Antibody variants against a bacterial endonuclease

The target is a bacterial endonuclease, or possibly one domain of it. The site comprises the end of the chain, adjacent strands with a short loop, and part of an earlier helix.

Target sequence: MMKVYVLQSEKDGSQYVGMSNDTQRRLKEHNRGSVRSTKSKLPWKKIYEEKYENRIEARKREKYLKSAAGRRFRKTLGD

Starting antibody Fv: VH: QVQLVQSGAEVKKPGASVKVSCKASGYTFTDHVIHWVRQAPGQGLEWMGRIEPYNGDTKYAPRLQDRVTMTRDTSTSTVYMELSSLRSEDTAVYYCARIRLFGGAYWGQGTTVTVSS VL: DVVMTQSPLSLPVTLGQPASISCKSSQSVDPDYPANSLNWFQQRPGQSPRRLIYWISRRASGVPDRFSGSGSGTDFTLKISRVEAEDVGVYYCMQKSGRTLTFGQGTRLEIK

A model of the two together, with the target as the first chain:
């Protein structure tokens, strides 16, 4: 089972989209500064997640959330 | 700066309807959810529901869902809350609010609705 | 559905002394999913509410550091380290569950 998740930076409000089978552990990795792409904007909070039974469907959703249409969808997640 | 400006006070009879407006400015109207919250005299805050302006999607408090309707007009950056079959216990100040997970929370100035026979 | 219970409902405090307000939720707040988050609002007489605290313990912009929030699970506390005259008003806890809001009954803070 895979999850597609969205983090929001407490530093500047920017968002990060990722995939993981364990989003709790992955969030801790981000907040420990272990992830190069996110460490400059610590700390992070998980504001959204979706479950998928397989990696293929999860990756399709991840790509959508990273697209321009996905950015429009993500604008209301902080609400 | 973010502003929510509401329509003026209303006096209604039992059984009538009221429609309160809330005009948003200072941000992209379609990007954020608007909540409606009311407060009866001397009482606490009661959440009534919310609307997503970009698609018009709504969710209402179960106690009110049979009587409340929320709409929006994206051309005027305005949301509306309509409450029907008014009763004396609907006498309250009605607020619109933009409340996010973090950052600022912005409230309208409130609209007093008085329901009396 | 979520029920938020505050205590006390009335809180007379001597100016300059600390104040503490309790809030209990019928539904646990998930510390790893702030879409289900705990907030505190202040409503001064005749004014719209104002957010003091979000995510249990984060002060909103412009909120003095004498206000602090704490708690976990279902039990939460707002503290004012030294009450000032401008702190008179009603304080509400609020649980945000996704885009659904549930308020506590309110605690009226007064200077005695």
């Amino acid at each position: 089972m895979m999850k597609v998740y969205v983090l929001q930076s407490e530093k500047d409000g920017s968002q990060y989209v990722g995939m993981s089978n364990d989003t709790q552990r992955r969030l801790k990795e981000h907040n420990r500064g272990s992830v190069r792409s996110t460490k400059s904007k610590l700390p992070w909070k998980k504001i959204y997640e979706e479950k998928y039974e397989n990696r293929i469907e999860a990756r399709k959703r991840e790509k959508y959330l990273k697209s321009a249409a996905g950015r429009r969808f993500r604008k209301t997640l902080g609400d | 700066q973010v502003q929510l400006v509401q329509s003026g006070a209303e006096v209604k009879k039992p059984g009538a309807s009221v429609k309160v407006s809330c005009k948003a400015s200072g941000y992209t109207f379609t990007d954020h959810v608007i909540h409606w919250v009311r407060q009866a005299p001397g009482q606490g805050l009661e959440w009534m529901g919310r609307i997503e302006p970009y698609n018009g999607d709504t969710k209402y408090a179960p106690r009110l869902q049979d009587r409340v309707t929320m709409t929006r007009d994206t051309s005027t950056s305005t949301v509306y809350m309509e409450l029907s079959s008014l009763r004396s216990e609907d006498t309250a100040v009605y607020y619109c609010a933009r409340i996010r997970l973090f950052g600022g929370a912005y409230w309208g100035q409130g609209t007093t609705v008085t329901v009396s026979s | 559905d979520v029920v938020m219970t505050q205590s006390p409902l009335s809180l007379p405090v001597t100016l300059g002394q600390p104040a503490s307000i309790s809030c209990k939720s019928s539904q646990s707040v998930d510390p790893d999913y702030p879409a289900n988050s705990l907030n505190w609002f202040q409503q001064r007489p005749g004014q719209s509410p104002r957010r003091l605290i979000y995510w249990i313990s984060r002060r909103a912009s412009g909120v003095p550091d004498r206000f602090s929030g704490s708690g976990s699970g279902t039990d939460f506390t707002l503290k004012i380290s030294r009450v000032e005259a401008e702190d008179v008003g009603v304080y509400y806890c609020m649980q945000k569950s996704g885009r659904t809001l549930t308020f506590g009954q309110g605690t009226r803070l007064e200077i005695k």

All structures and binding outcomes here are computed, and none has been measured. H: and L: mark the antibody's heavy and light chains, each numbered sequentially, and numbered residues without a prefix belong to the target. Each candidate is built from and compared with the template, the best design so far.

The first candidate combines H:leucine 101 to glutamine, L:proline 34 to alanine and L:lysine 96 to arginine. The leucine rests against Ile47 and Gly78, the proline against Lys46 and Ile47, and the lysine hydrogen-bonds to the Asp79 backbone. The candidate scores above the starting design and becomes the template. H:Gln101 adds hydrogen bonds to the Ile47 and Leu77 backbones, L:Ala34 forms a main-chain bond with Lys46, and L:Arg96 retains the bond to Asp79. Alanine has the backbone NH that proline lacks, which may help, but this comparison cannot separate the replacements.

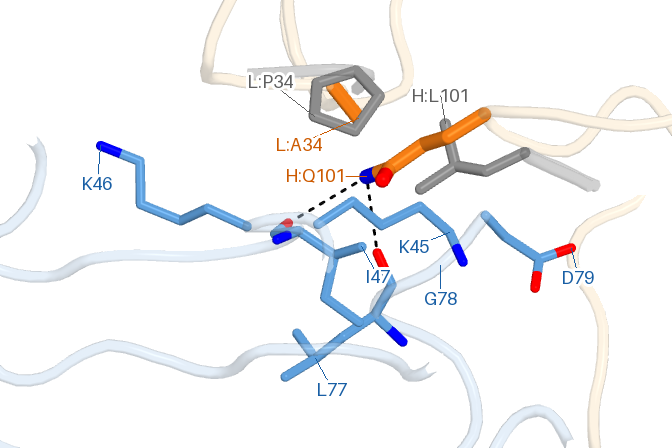
H:leucine 101 to glutamine and L:proline 34 to alanine near Lys46, Ile47, Leu77 and Gly78, with old side chains gray, new ones orange and target residues blue. Throughout, dashed lines are the polar contacts of just the one model drawn; the description keeps to bonds found in a majority of the models.

L:aspartate 30 to tyrosine alters a residue that only grazes Gln24 and Lys46. This candidate scores far below the template. The tyrosine finds no lasting contact, and H:Gln101 loses its hold on Ile47. The aspartate may support the loop's shape or complement the positive charge of Lys46.

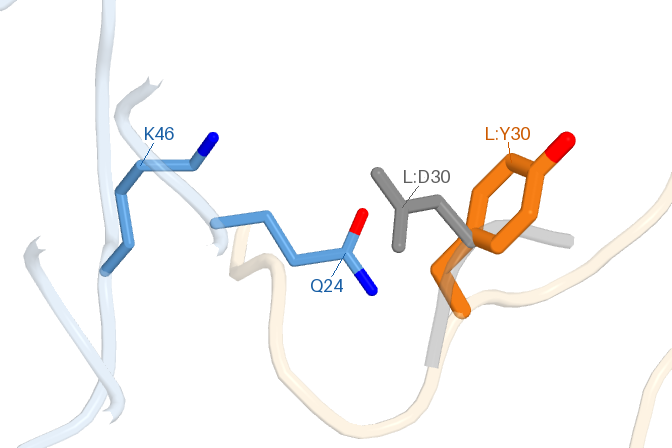
L:aspartate 30 to tyrosine, beside Gln24 and Lys46.

L:aspartate 32 to glutamine changes a side chain that hydrogen-bonds to Gln24 and lies against Leu27. The result falls far below the template. The complex cannot be modelled reliably, so a need for the short, charged side chain is only a tentative explanation.

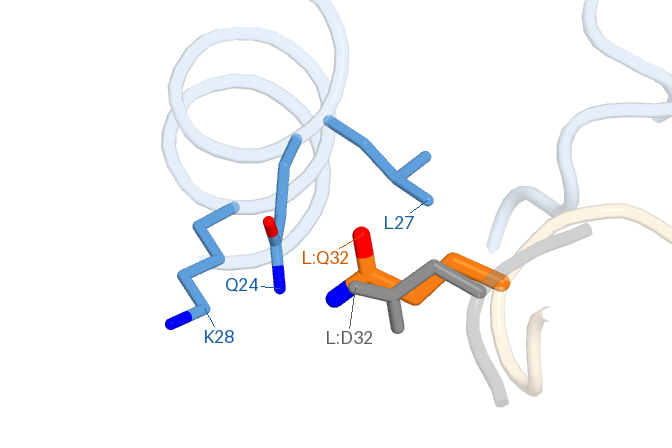
L:aspartate 32 to glutamine, with Gln24, Leu27 and Lys28.

H:arginine 100 to lysine exchanges a salt-bridge partner of Asp79. The candidate scores about level with the template, which is retained. Lysine only brushes Gly78 and Asp79, suggesting that a nearby positive charge may suffice without the bridge.

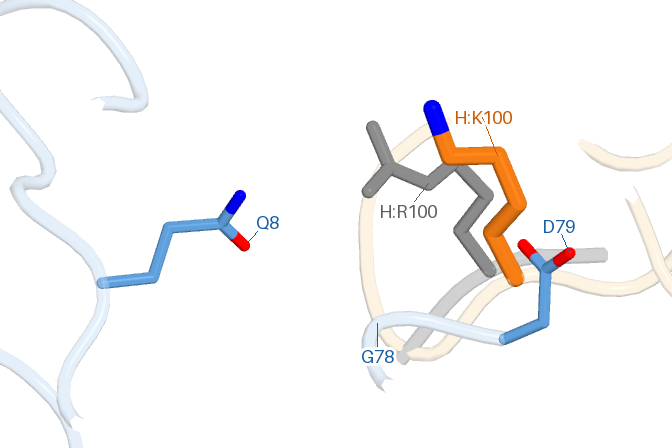
H:arginine 100 to lysine, near Gln8, Gly78 and Asp79.

H:threonine 30 to tyrosine enlarges a residue in marginal contact with Arg72 and Thr76. The score is essentially unchanged, and the replacement is not kept. The ring engages those residues just as little, consistent with a roomy position at the rim.

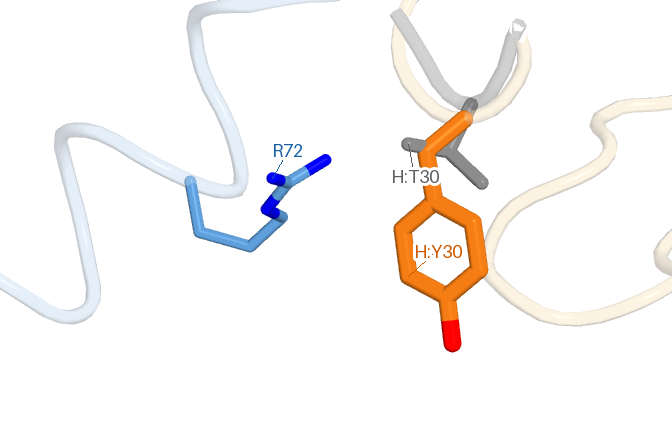
H:threonine 30 to tyrosine, beside Arg72.

L:alanine 34 to glutamine acts on the residue whose main chain pairs with Lys46. It scores below the template. The glutamine has no stable contact, and hydrogen bonds to Ile47 and Thr76 disappear elsewhere, possibly because the longer side chain shifts the antibody's seating.

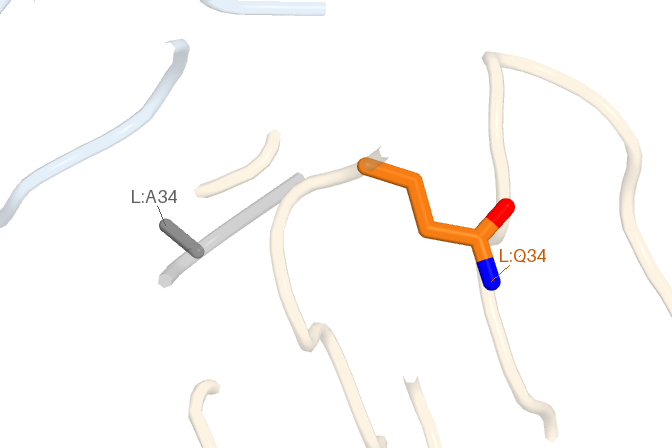
L:alanine 34 to glutamine, with the old binder overlaid on the new pose and no target residue near enough to draw.

Another candidate joins H:aspartate 31 to glutamine, H:glutamine 101 to tyrosine and L:arginine 99 to valine. The outgoing residues respectively form salt bridges with Arg72 and Lys75, bond to the backbones of Ile47, Leu77 and Gly78, and bond to Thr76. Together the replacements score far below the template. The salt bridges vanish and L:Val99 disengages, while H:Tyr101 stays packed but bonds only to Leu77. Lost polar contacts are the likely cost, though no single replacement can be blamed.

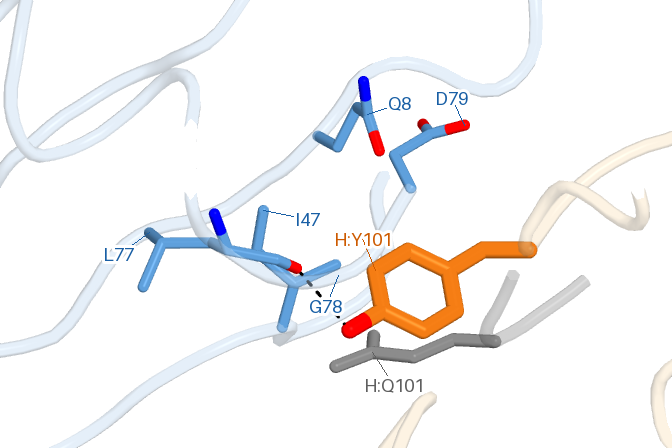
H:glutamine 101 to tyrosine, among Ile47, Leu77, Gly78 and Asp79.

H:histidine 32 to tyrosine swaps a ring that lies against Asp79 and hydrogen-bonds to it. The candidate comes in below the template. Tyrosine makes only glancing contact with Thr76 and Asp79, and H:Glu52 parts from Thr76. The longer ring probably cannot reproduce the histidine's bonding geometry.

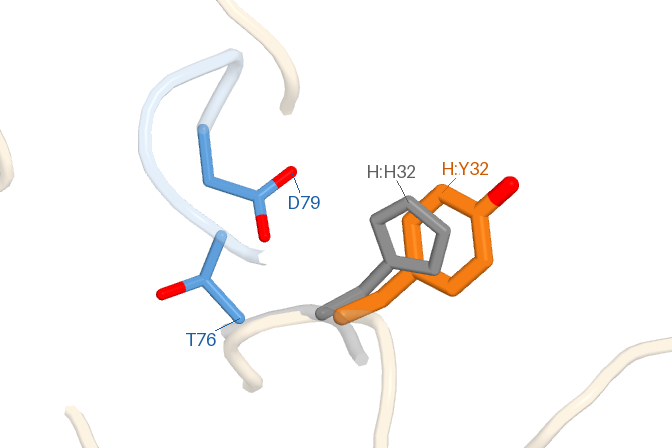
H:histidine 32 to tyrosine, near Thr76 and Asp79.

H:glutamine 101 to leucine restores the starting residue in place of the amide that bonds to Ile47 and Leu77. It scores on a par with the template, so glutamine stays. Leucine lacks those bonds but covers Ile47, Gly78 and Asp79 and keeps the main-chain bond to Gly78. Packing appears sufficient here, which points to the light-chain replacements as the source of the first candidate's gain.

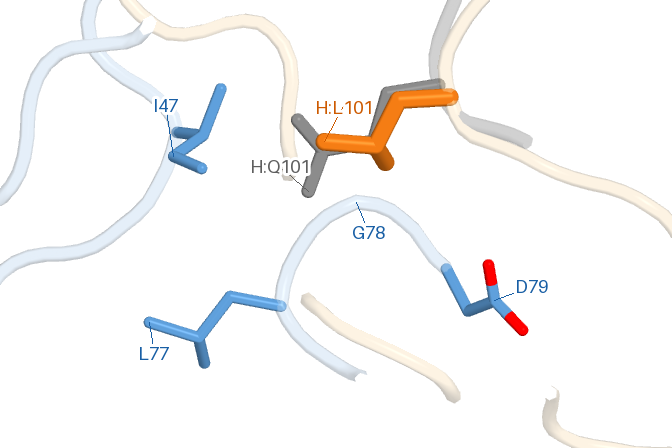
H:glutamine 101 to leucine, with Ile47, Leu77, Gly78 and Asp79.

L:alanine 34 to tryptophan places a large ring at the main-chain contact with Lys46. The score drops below the template's. That bond survives and the tryptophan meets Ile47, so the contacts do not explain the drop. Taken with the glutamine result, it suggests limited room.

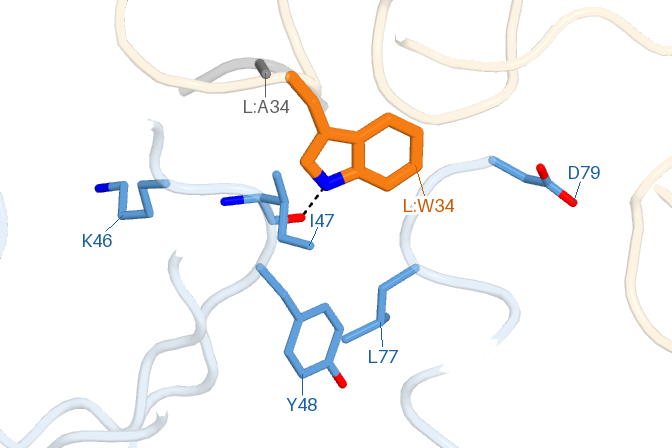
L:alanine 34 to tryptophan, near Lys46, Ile47 and Tyr48.

H:histidine 32 to aspartate puts an acid in place of a hydrogen-bond partner of Asp79. This scores far below the template. No dependable arrangement of the complex emerges, but repulsion from Asp79 is a plausible cause, on top of losing the histidine's bond.

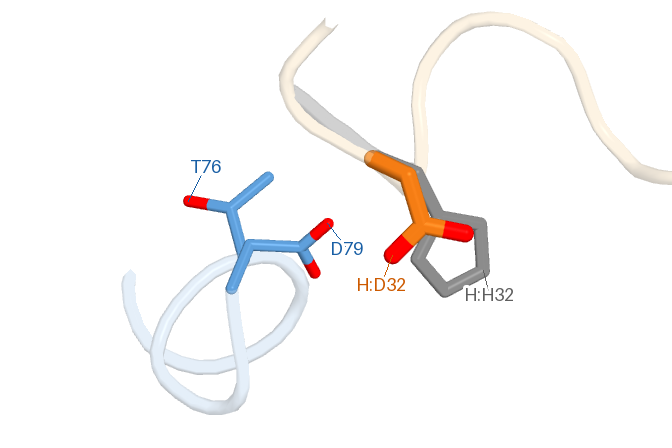
H:histidine 32 to aspartate, overlaid on the earlier design's pose beside Thr76 and Asp79.

H:phenylalanine 102 to arginine replaces a ring resting against Gln8 and Lys45. The candidate scores above the template and takes its place. The arginine only skims Glu10, while L:Pro31 gains a backbone hydrogen bond to Lys45 and L:Ala34 settles against Lys45 and Ile47. Attraction to Glu10 or closer seating of the light-chain loop may underlie the predicted gain.

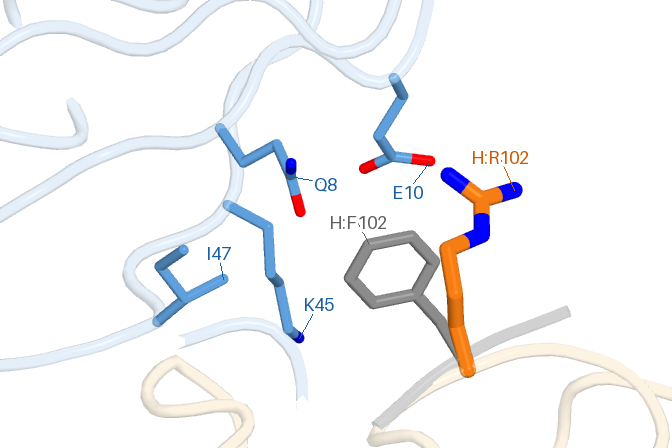
H:phenylalanine 102 to arginine, among Gln8, Glu10, Lys45 and Ile47.

H:glutamate 52 to isoleucine removes a charge that now scarcely reaches Thr76. The score holds roughly steady, and the template stands. Isoleucine is similarly peripheral. H:Thr30 and H:Asp31 lose their polar contacts with Arg72, which suggests that these contribute little.

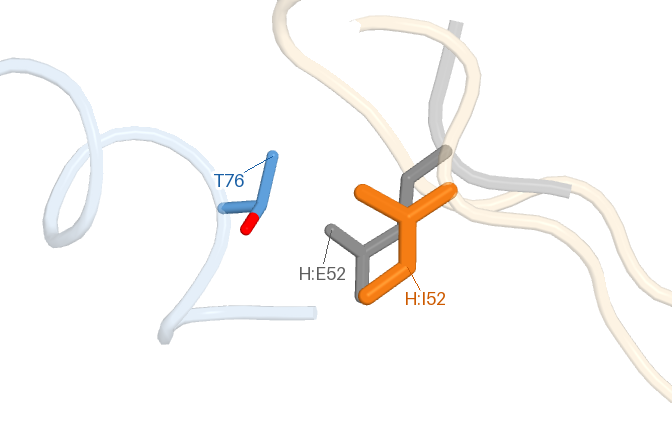
H:glutamate 52 to isoleucine, beside Thr76.

H:threonine 30 to aspartate, H:glutamate 52 to leucine and H:tyrosine 54 to methionine are tested together. The threonine's backbone bonds to Arg72, the glutamate grazes Thr76, and the tyrosine lies against both. The combination scores about even with the template and is not adopted. H:Leu52 and H:Met54 rest on Thr76, H:Asp30 has no lasting partner, and several contacts, chiefly with Arg72, are lost. This edge seems tolerant, although gains and losses could be cancelling.

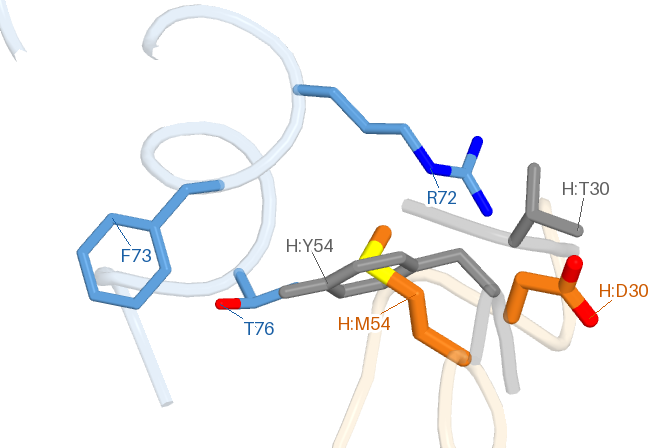
H:tyrosine 54 to methionine and H:threonine 30 to aspartate, near Arg72, Phe73 and Thr76.

L:tyrosine 33 to asparagine shortens a residue that spans Lys46 through Glu49 and bonds to the Glu49 backbone. The candidate scores below the template. Asparagine reaches only Lys46, and L:Ala34 loses contact with Ile47, so the ring's broad coverage of this strand probably matters.

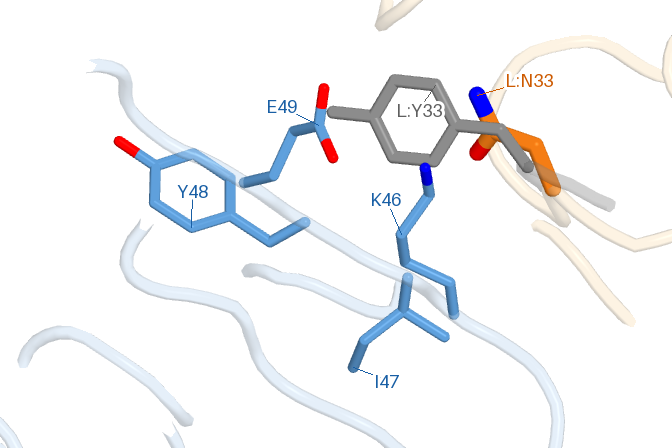
L:tyrosine 33 to asparagine, along Lys46, Ile47, Tyr48 and Glu49.

H:glutamine 101 to leucine recurs, now beside H:Arg102, with the glutamine still bonded to Ile47, Leu77 and Gly78. Again the score shows no real change, and glutamine remains. Leucine keeps the Gly78 main-chain bond and lies against Ile47, Gly78 and Asp79, apparently making up for the missing amide.

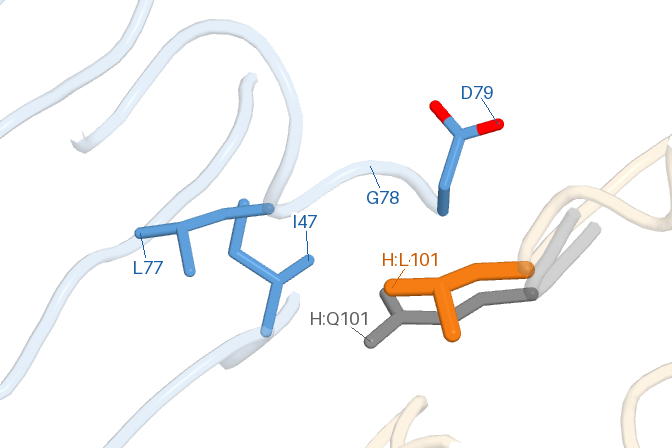
H:glutamine 101 to leucine, near Ile47, Leu77, Gly78 and Asp79.

L:serine 97 to valine changes a residue with no persistent target contact. It scores above the template and is carried forward. Valine also stays clear of the target, but L:Arg99 gains a hydrogen bond to the Asp79 backbone. The branched side chain may act indirectly by steadying the loop.

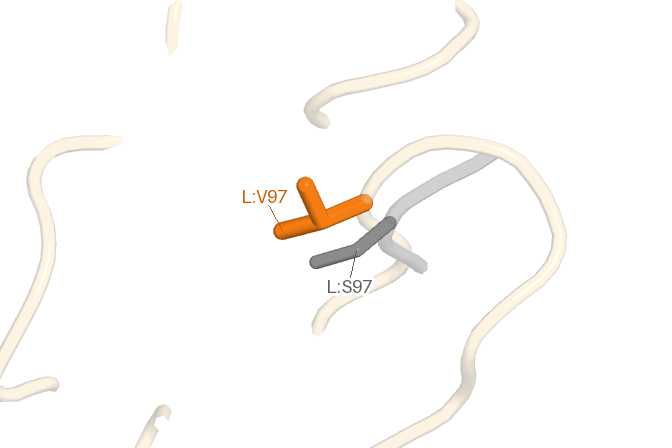
L:serine 97 to valine, with no target residue close enough to draw.

This candidate is the best overall, scoring far above the start with a confidently predicted interface. It differs from the start by H:Gln101, H:Arg102, L:Ala34, L:Arg96 and L:Val97.

Final sequences: VH: QVQLVQSGAEVKKPGASVKVSCKASGYTFTDHVIHWVRQAPGQGLEWMGRIEPYNGDTKYAPRLQDRVTMTRDTSTSTVYMELSSLRSEDTAVYYCARIRQRGGAYWGQGTTVTVSS VL: DVVMTQSPLSLPVTLGQPASISCKSSQSVDPDYAANSLNWFQQRPGQSPRRLIYWISRRASGVPDRFSGSGSGTDFTLKISRVEAEDVGVYYCMQRVGRTLTFGQGTRLEIK

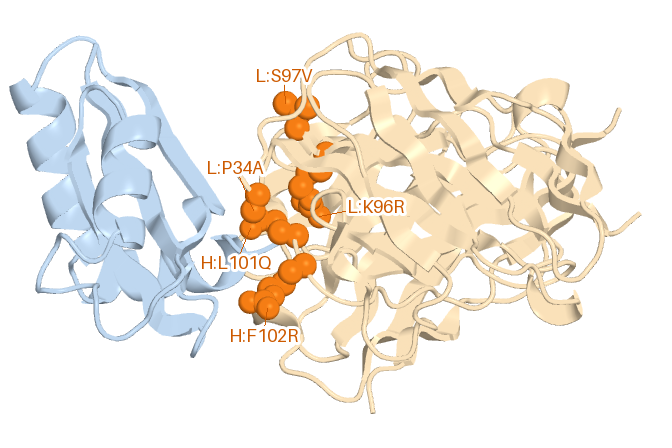
The final complex, with the target pale blue, the binder pale orange and side chains that differ from the start as orange spheres.

The predictions favor a binder that holds both the target's tail, Thr76 to Asp79, and its Lys45 to Glu49 strand. At the tail they favor H:His32, arginine or lysine at H:100, and glutamine or leucine at H:101. L:Arg96 and L:Arg99 supply hydrogen bonds there, though neither is tested alone. Along the strand they favor the broad ring of L:Tyr33 and the small L:Ala34, with aspartates at L:30 and L:32. H:Arg102 and L:Val97 improve predicted binding with little or no direct contact, while H:30, H:52 and H:54 tolerate the replacements tried.

The changes to avoid, on these predictions, are an acid or a larger ring at H:32, bulk at L:34, a short side chain at L:33, loss of the L:30 or L:32 aspartate, and stripping polar contacts from H:31, H:101 and L:99 together.